User: The starting design is a nanobody against an Xcc1710-like domain-containing protein from unclassified Gammaproteobacteria. How does it sit?

Target: MELVKEKTDVNIINAWENRRILVNEKWYTSNFIISKEKIIPNWSCATIEEICIENLSLMADQNPEIILIGTGKDQILINPEIARFFNQKKIGIEIMNTPSACRTYNLLAHELRKVVAGIII

Starting nanobody: EVQLQESGGGLVQAGGSLRLSCAASGRTSSIKMMGWFRQAPGKEREFVAEIDLSLGITYYADSVKGRFTISRDNAKNTVYLQMNSLKPEDTAVYYCAALVLGRGIQEYWGQGTQVTVSS

Modelled complex:
């Protein structure tokens, strides 16, 4: 019987500071998208007000169970139409400030849940 | 459902210590993370500390690092916040929170316990 290692080589957010976030020994200073398998730097969503179905499609195309949005330091509500659109695709959207999104992303990635997070620094 | 009960709050002189406890009951096997938030009068609730119950990974707000320690006793479904070197600025109602993963994310909150640090 071959033993399967439980640890996976997944992207984990190691630190977050004002204006920069550490992932896998690299500091990110611009908005980005993160999942267990890949990081998309320079996410085109520059502000929370620019969140729309198009800007979220990079995350939704990965077929996640959950999309997390870290909104920077402020807590902001997403347009309900956008949430309904993705809920119909069985994708949950969760909005929180960026430090909370970092902690929640790490939890979900560890729990082997299919999560994609869009992070506004 | 999950119910959270805080205890251990009170009045303490600056420089003193307190230990807060949060006991979880109900469907506790579904809780994945527990932590502490606090709210001073006239201020927004702010993050203090969290612990991942499976891996024991801990997180702290910068304002409490080095002074506060979060820990867990999974057999008792309880987390603790050891608060040392208390300052008047730590005065707040301290809330326990638990995070449950189902289809989405569900948060549960306790009723809060008052911590007052006198100068």
């Amino acid at each position: 019987m071959e033993l399967v290692k439980e640890k996976t080589d997944v992207n984990i957010i190691n630190a977050w500071e004002n204006r920069r976030i550490l992932v896998n020994e690299k500091w990110y200073t611009s908005n980005f998208i993160i999942s267990k398998e890949k990081i998309i730097p320079n996410w085109s969503c520059a502000t929370i007000e620019e969140i729309c179905i198009e800007n979220l499609s990079l995350m939704a195309d990965q077929n996640p169970e959950i999309i997390l949005i870290g909104t920077g330091k402020d807590q902001i509500l997403i347009n309900p139409e956008i949430a309904r659109f993705f809920n119909q695709k069985k994708i949950g959207i969760e909005i929180m400030n960026t430090p909370s999104a970092c902690r929640t992303y790490n939890l979900l990635a560890h729990e082997l849940r299919k999560v994609v997070a869009g992070i506004i620094i | 459902e999950v119910q959270l009960q805080e205890s251990g709050g009170g009045l303490v002189q600056a420089g003193g210590s307190l230990r807060l406890s949060c006991a979880a009951s109900g469907r506790t096997s579904s809780i994945k993370m527990m932590g502490w938030f606090r709210q001073a009068p006239g201020k927004e609730r702010e993050f203090v500390a969290e612990i991942d119950l499976s891996l024991g990974i801990t997180y702290y707000a910068d304002s409490v690092k080095g002074r506060f320690t979060i820990s867990r006793d999974n057999a008792k479904n309880t987390v603790y916040l050891q608060m040392n070197s208390l300052k008047p600025e730590d005065t707040a109602v301290y809330y326990c929170a638990a995070l449950v993963l189902g289809r989405g994310i569900q948060e549960y909150w306790g009723q809060g316990t008052q911590v007052t640090v006198s100068s």

Model: It covers a helical stretch of the target. Numbering runs sequentially along each chain, without an antibody scheme. Binder Lys32 and Met33 in CDR1 and Leu99 and Leu101 in CDR3 gather around target Leu107. Framework Phe47 joins Glu50 and Tyr59 of CDR2 around target Arg103, while CDR3 also reaches target Glu94 and Arg113. All structures and effects on binding here are computed from a model's assessment of the interface, not measured.

User: What does Lys32→Glu/Tyr59→Trp do?

Model: Binder Lys32 lies against target Leu107 and forms a salt bridge with Glu111, while binder Tyr59 rests on target Trp16 and Arg103. Predicted binding is far weaker than for the start, which remains the reference. No reliable pose emerges, but the glutamate may repel target Glu111, and tryptophan may be too bulky.

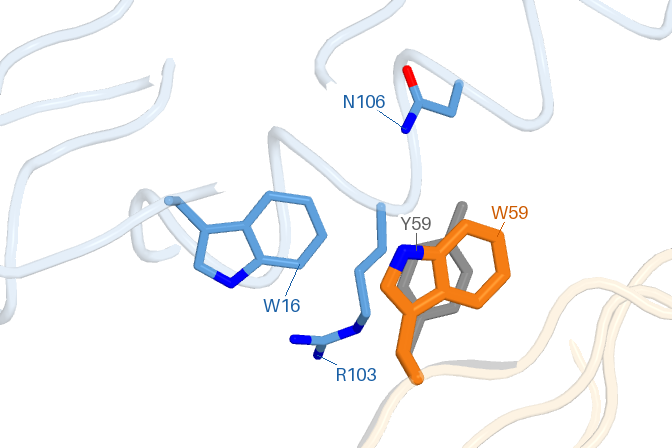
Tyr59→Trp is overlaid on the earlier pose near target Trp16, Arg103 and Asn106, with the old side chain gray, the new one orange and target residues blue. In every panel, a dashed line is a polar contact in that particular model; the description keeps to bonds found in a majority of the models.

User: And Lys32→Arg/Tyr59→Trp?

Model: The same contacts are involved, with position 32 staying positive. This design also greatly underperforms in silico and cannot be placed confidently. Charge reversal cannot explain both results, which casts suspicion on the shared tryptophan, though arginine could fit poorly too.

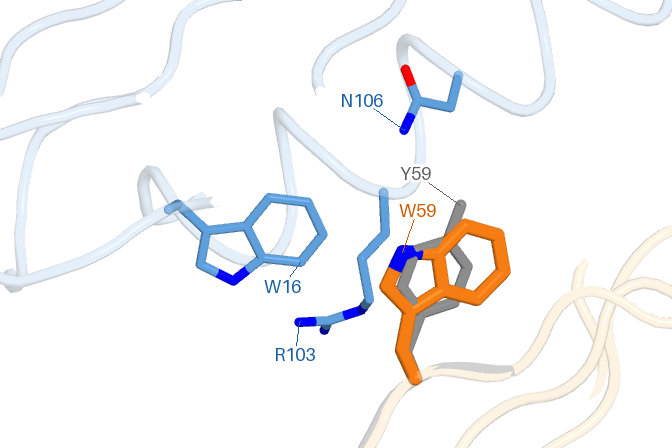
Tyr59→Trp is superimposed on the earlier pose beside target Trp16, Arg103 and Asn106.

User: What about Tyr59→Lys/Gly102→Asp/Gly104→Ser?

Model: Besides Tyr59, this changes binder Gly102, which makes a backbone hydrogen bond to target Arg113, and Gly104, which grazes target Ile66. Predicted affinity falls sharply. The pose is uncertain, but losing an aromatic ring or restricting a flexible loop could each be costly.

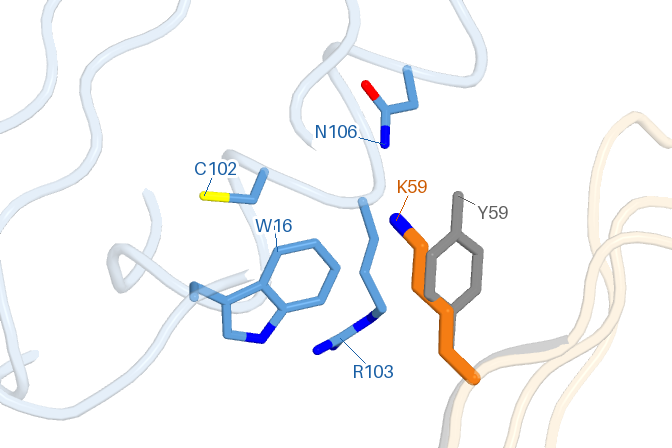
Tyr59→Lys is laid onto the earlier pose with target Trp16, Cys102, Arg103 and Asn106.

User: How does Asp52→Phe/Ser54→Asp/Ile105→Leu fare?

Model: Binder Asp52 only brushes target Leu107 and His110, Ser54 has no lasting partner, and Ile105 leans on target Glu94. The combination is predicted to stabilize the complex and becomes the reference.

Phe52 packs against target Asn106, Leu107 and His110, and Leu105 adds a backbone hydrogen bond to target Glu94. Binder Glu50 and Ile57 gain packing on target Arg103 and His110 respectively, although binder Leu99 and Arg103 loosen their contacts. Covering the helix with a nonpolar side chain plausibly outweighs putting Asp54 near the like-charged target Glu111.

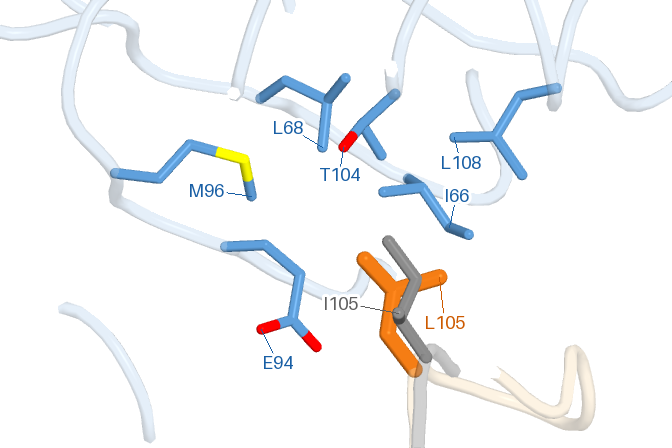
Ile105→Leu appears among target Ile66, Leu68, Glu94, Met96, Thr104 and Leu108.

User: What happens with Phe52→Met/Leu101→Glu/Gly102→Gln?

Model: Binder Phe52 covers the helix, Leu101 touches target Leu107, Leu108 and Glu111, and Gly102 bonds to target Arg113. Predicted binding is weaker. In a shifted pose, Met52 keeps the same partners, but Gln102 has no steady contact and binder Tyr59 loses its packing on target Arg103. Glu101 gains a salt bridge to target Arg113 while approaching the target's acidic Glu65, probably a poor trade for leucine's packing.

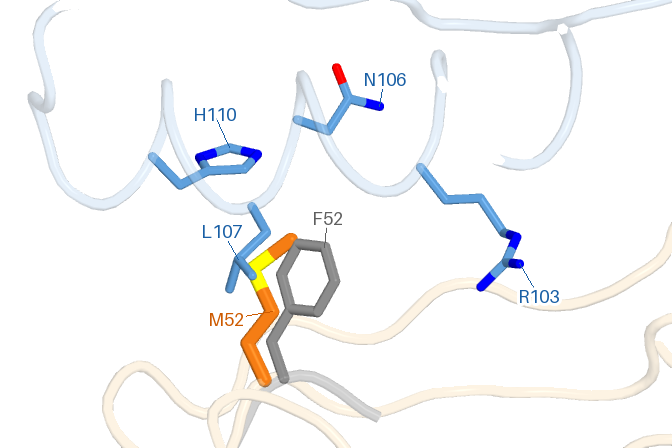
Phe52→Met is shown against target Arg103, Asn106, Leu107 and His110.

User: And Met33→Asp/Leu55→Phe?

Model: Binder Met33 contacts target Leu107, and binder Leu55 contacts target His110. The pair is predicted to destabilize the complex severely, leaving no dependable pose. A charge pressed against leucine is a plausible cause, though the two effects are not separated.

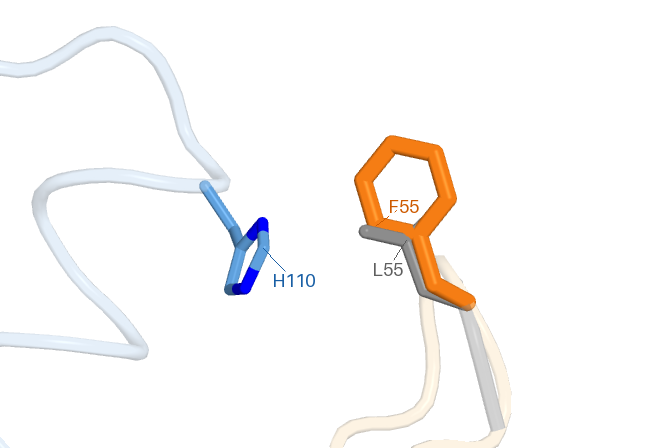
Leu55→Phe is overlaid on the earlier pose beside target His110.

User: What about Leu55→Phe/Arg103→Ser?

Model: Leu55 again starts against target His110, while the binder's own Arg103 only skims target Ile66 and Arg113. Predicted affinity falls steeply, and the placement is unreliable. Those light contacts do not explain so large a loss.

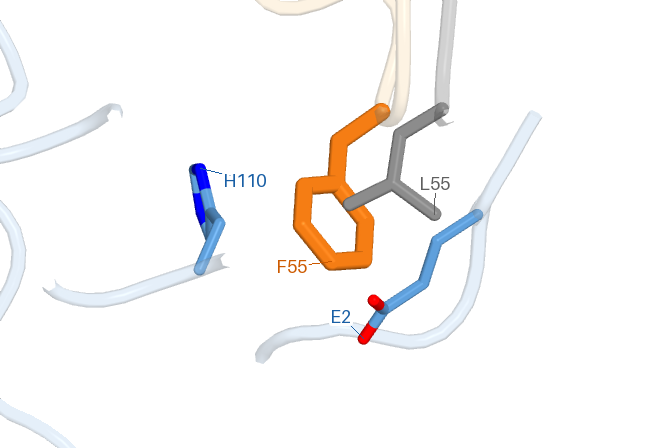
Leu55→Phe is drawn with target Glu2 and His110.

User: What does Tyr59→Phe/Arg103→Ile do?

Model: In the reference, binder Tyr59 hydrogen-bonds to target Asn106 as well as packing, and binder Arg103 is peripheral. The design underperforms in silico by a wide margin, with no trustworthy pose. Phenylalanine lacks the hydroxyl for that bond, which may matter, but replacing the arginine could also contribute.

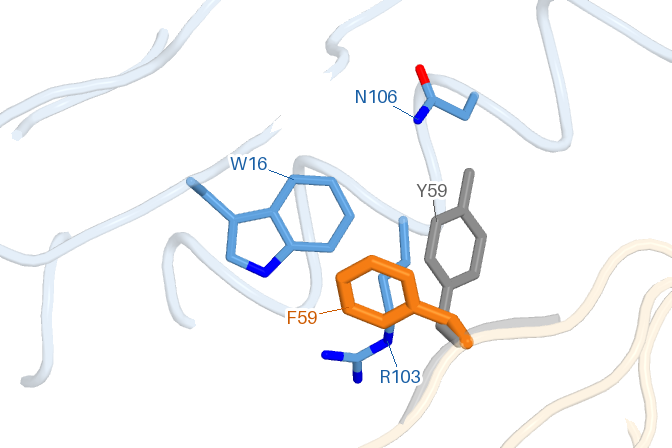
Tyr59→Phe is laid onto the earlier pose near target Trp16, Arg103 and Asn106.

User: And Phe52→Tyr/Tyr59→Gln?

Model: Both binder residues meet target Asn106, with Phe52 also covering target Leu107 and His110. Predicted binding is much weaker, and the new contacts cannot be assigned. Glutamine probably cannot replace the ring's packing, and a hydroxyl at position 52 may be awkward to bury.

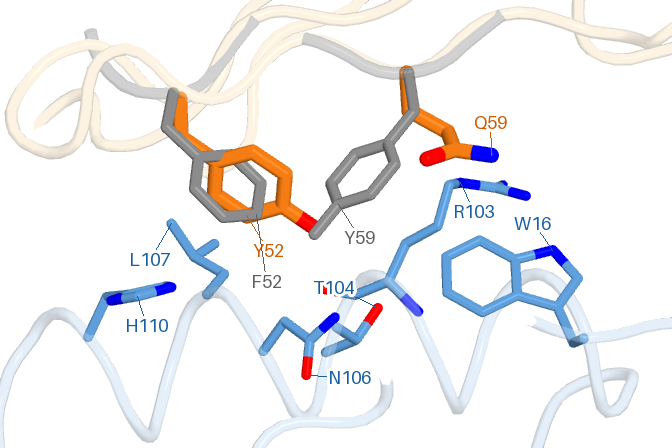
Phe52→Tyr/Tyr59→Gln is overlaid on the earlier pose with target Trp16, Arg103, Thr104, Asn106, Leu107 and His110.

User: How does Leu55→Phe/Glu107→Arg fare?

Model: Binder Leu55 touches target His110, while binder Glu107 has no stable contact. This design outperforms the reference in silico and replaces it.

Phe55 spans target His110 and Glu111, and binder Leu105 reaches target Ile66, although binder Lys32 loses its salt bridge. Arg107 makes no steady contact, so any benefit is presumably indirect, through overall charge or loop shape. Phe55 also appears in two much poorer designs, so its value seems to depend on the accompanying mutation.

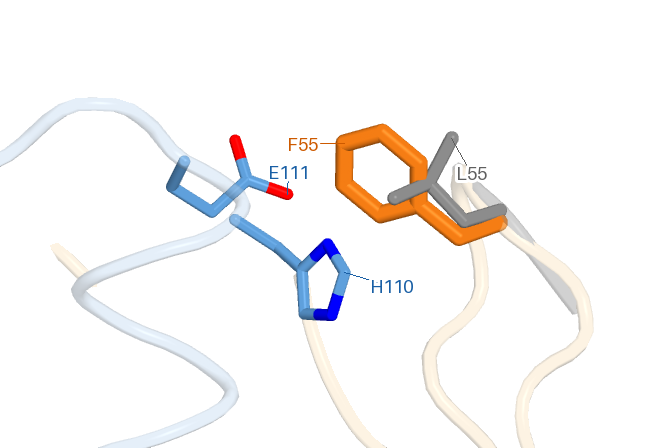
Leu55→Phe sits beside target His110 and Glu111.

User: What about Asp54→Lys/Tyr59→His?

Model: Binder Asp54 lies near the negative target Glu111, and Tyr59 engages target Trp16, Arg103 and Asn106. Predicted affinity falls a long way. The nanobody adopts a different pose, with His59 against target Glu65 and hydrogen-bonded to the backbone of target Lys90, while Lys54 finds no partner. Losing the tyrosine likely outweighs any relief of repulsion.

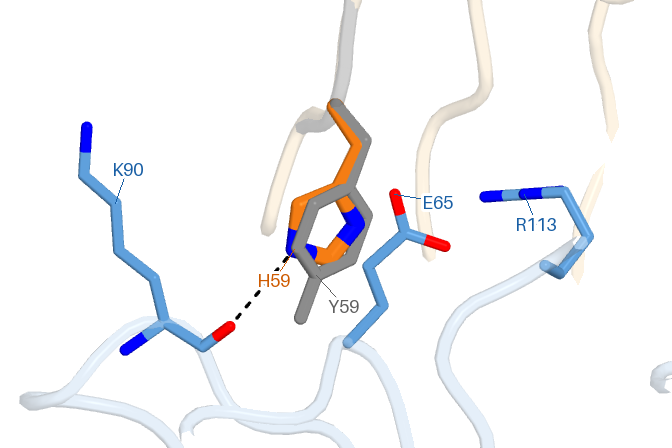
Tyr59→His is shown with the old binder laid onto the new pose, near target Glu65, Lys90 and Arg113.

User: And Asp54→Ile/Tyr59→Asn/Gly102→Tyr?

Model: This alters the same two binder positions plus Gly102, the backbone partner of target Arg113. It is predicted to destabilize the complex greatly, and no clear pose results. Asparagine may be too short to stand in for tyrosine, and a large ring may not fit where glycine sits.

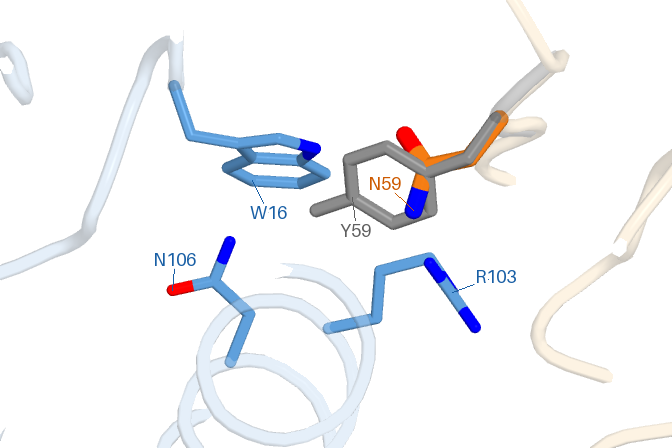
Tyr59→Asn is superimposed on the earlier pose with target Trp16, Arg103 and Asn106.

User: What happens with Phe52→Leu/Leu99→Ile?

Model: Binder Phe52 rests on target Asn106, Leu107 and His110, whereas binder Leu99 hardly reaches target Leu107. Predicted binding is stronger, making this the reference. Leu52 gives up target Asn106 but keeps the other two partners, and Ile99 now packs against target Leu107. The two side chains may together fit more closely around that leucine.

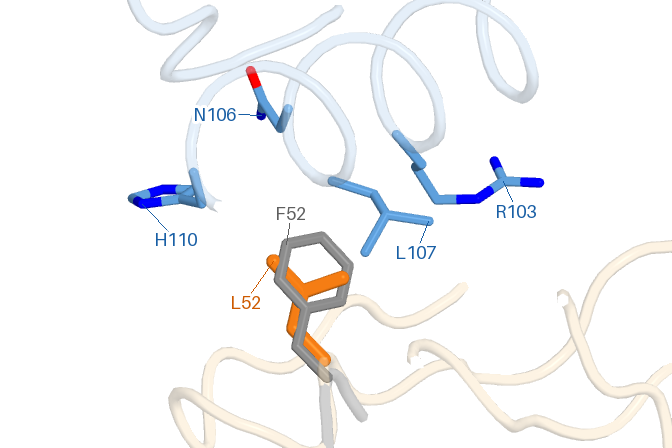
Phe52→Leu faces target Arg103, Asn106, Leu107 and His110.

User: What does Leu52→Asp/Asp54→Ser/Ile99→Leu do?

Model: It restores three starting residues, replacing Leu52 and Ile99 on target Leu107 and Asp54 near target Glu111. The design heavily underperforms in silico. Ser54 hydrogen-bonds to target Glu111, but Asp52 brings its own negative charge near that residue, and binder Phe55, Leu99 and Leu101 all lose packing on the helix. This suggests that position 52 is better kept nonpolar.

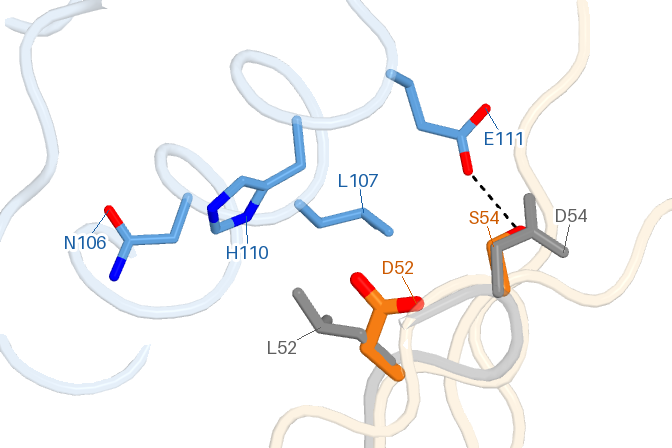
Leu52→Asp/Asp54→Ser is drawn with target Asn106, Leu107, His110 and Glu111.

User: And Tyr59→Lys/Ile99→Leu?

Model: Binder Tyr59 lies on target Arg103 and bonds to Asn106, while binder Ile99 touches target Leu107. Predicted binding is far weaker, without a credible pose. Lysine would put a positive charge beside the target's arginine, probably a greater disturbance than the return to leucine.

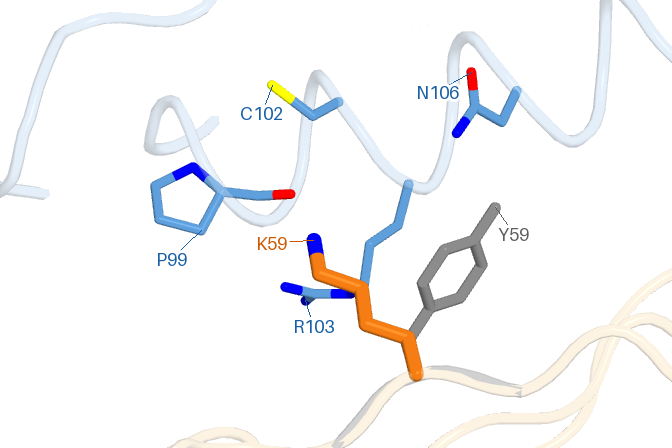
Tyr59→Lys is overlaid on the earlier pose near target Pro99, Cys102, Arg103 and Asn106.

User: What about Glu50→Trp/Leu101→Asp?

Model: Binder Glu50 forms a salt bridge with target Arg103, and binder Leu101 nestles against target Leu107, Leu108 and Glu111. Predicted affinity falls drastically. The pose is unresolved, but tryptophan cannot keep the salt bridge, and aspartate likely suits neither the leucines nor the glutamate.

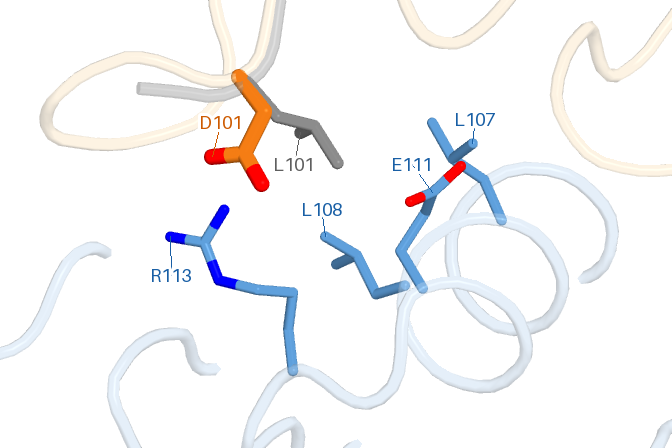
Leu101→Asp is laid onto the earlier pose with target Leu107, Leu108, Glu111 and Arg113.

User: Which design is best overall?

Model: The one carrying Asp52→Leu/Ser54→Asp/Leu55→Phe/Leu99→Ile/Ile105→Leu/Glu107→Arg. It far outperforms the start in silico, with a confidently predicted interface.

Final nanobody: EVQLQESGGGLVQAGGSLRLSCAASGRTSSIKMMGWFRQAPGKEREFVAEILLDFGITYYADSVKGRFTISRDNAKNTVYLQMNSLKPEDTAVYYCAAIVLGRGLQRYWGQGTQVTVSS

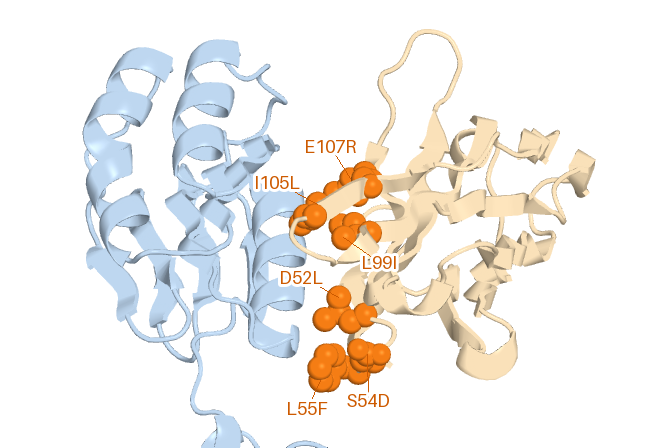
The whole final complex shows the target in pale blue and the binder in pale orange, with side chains that differ from the start as orange spheres.

User: What does this target want from a binder?

Model: Because the mutations come in groups, preferences at single positions are inferences. The predictions favor nonpolar cover over target Leu107, from binder Met33, Leu52, Ile99 and Leu101, extended over target His110 by Leu52, Phe55 and Ile57. Position 52 need not be aromatic.

Around target Arg103, they favor keeping the binder's aromatic Phe47, acidic Glu50 and especially Tyr59, which offers both a ring and a hydrogen bond to target Asn106. Elsewhere, binder Lys32 lies along target Glu111, Leu105 rests on target Glu94, and the small Gly102 presents its backbone to target Arg113.

The predictions disfavor acidic residues at binder positions 33, 52 and 101, and replacing binder Gly102 or, for unclear reasons, binder Arg103. Most consistently they disfavor replacing Tyr59, since every design without it has far weaker predicted binding.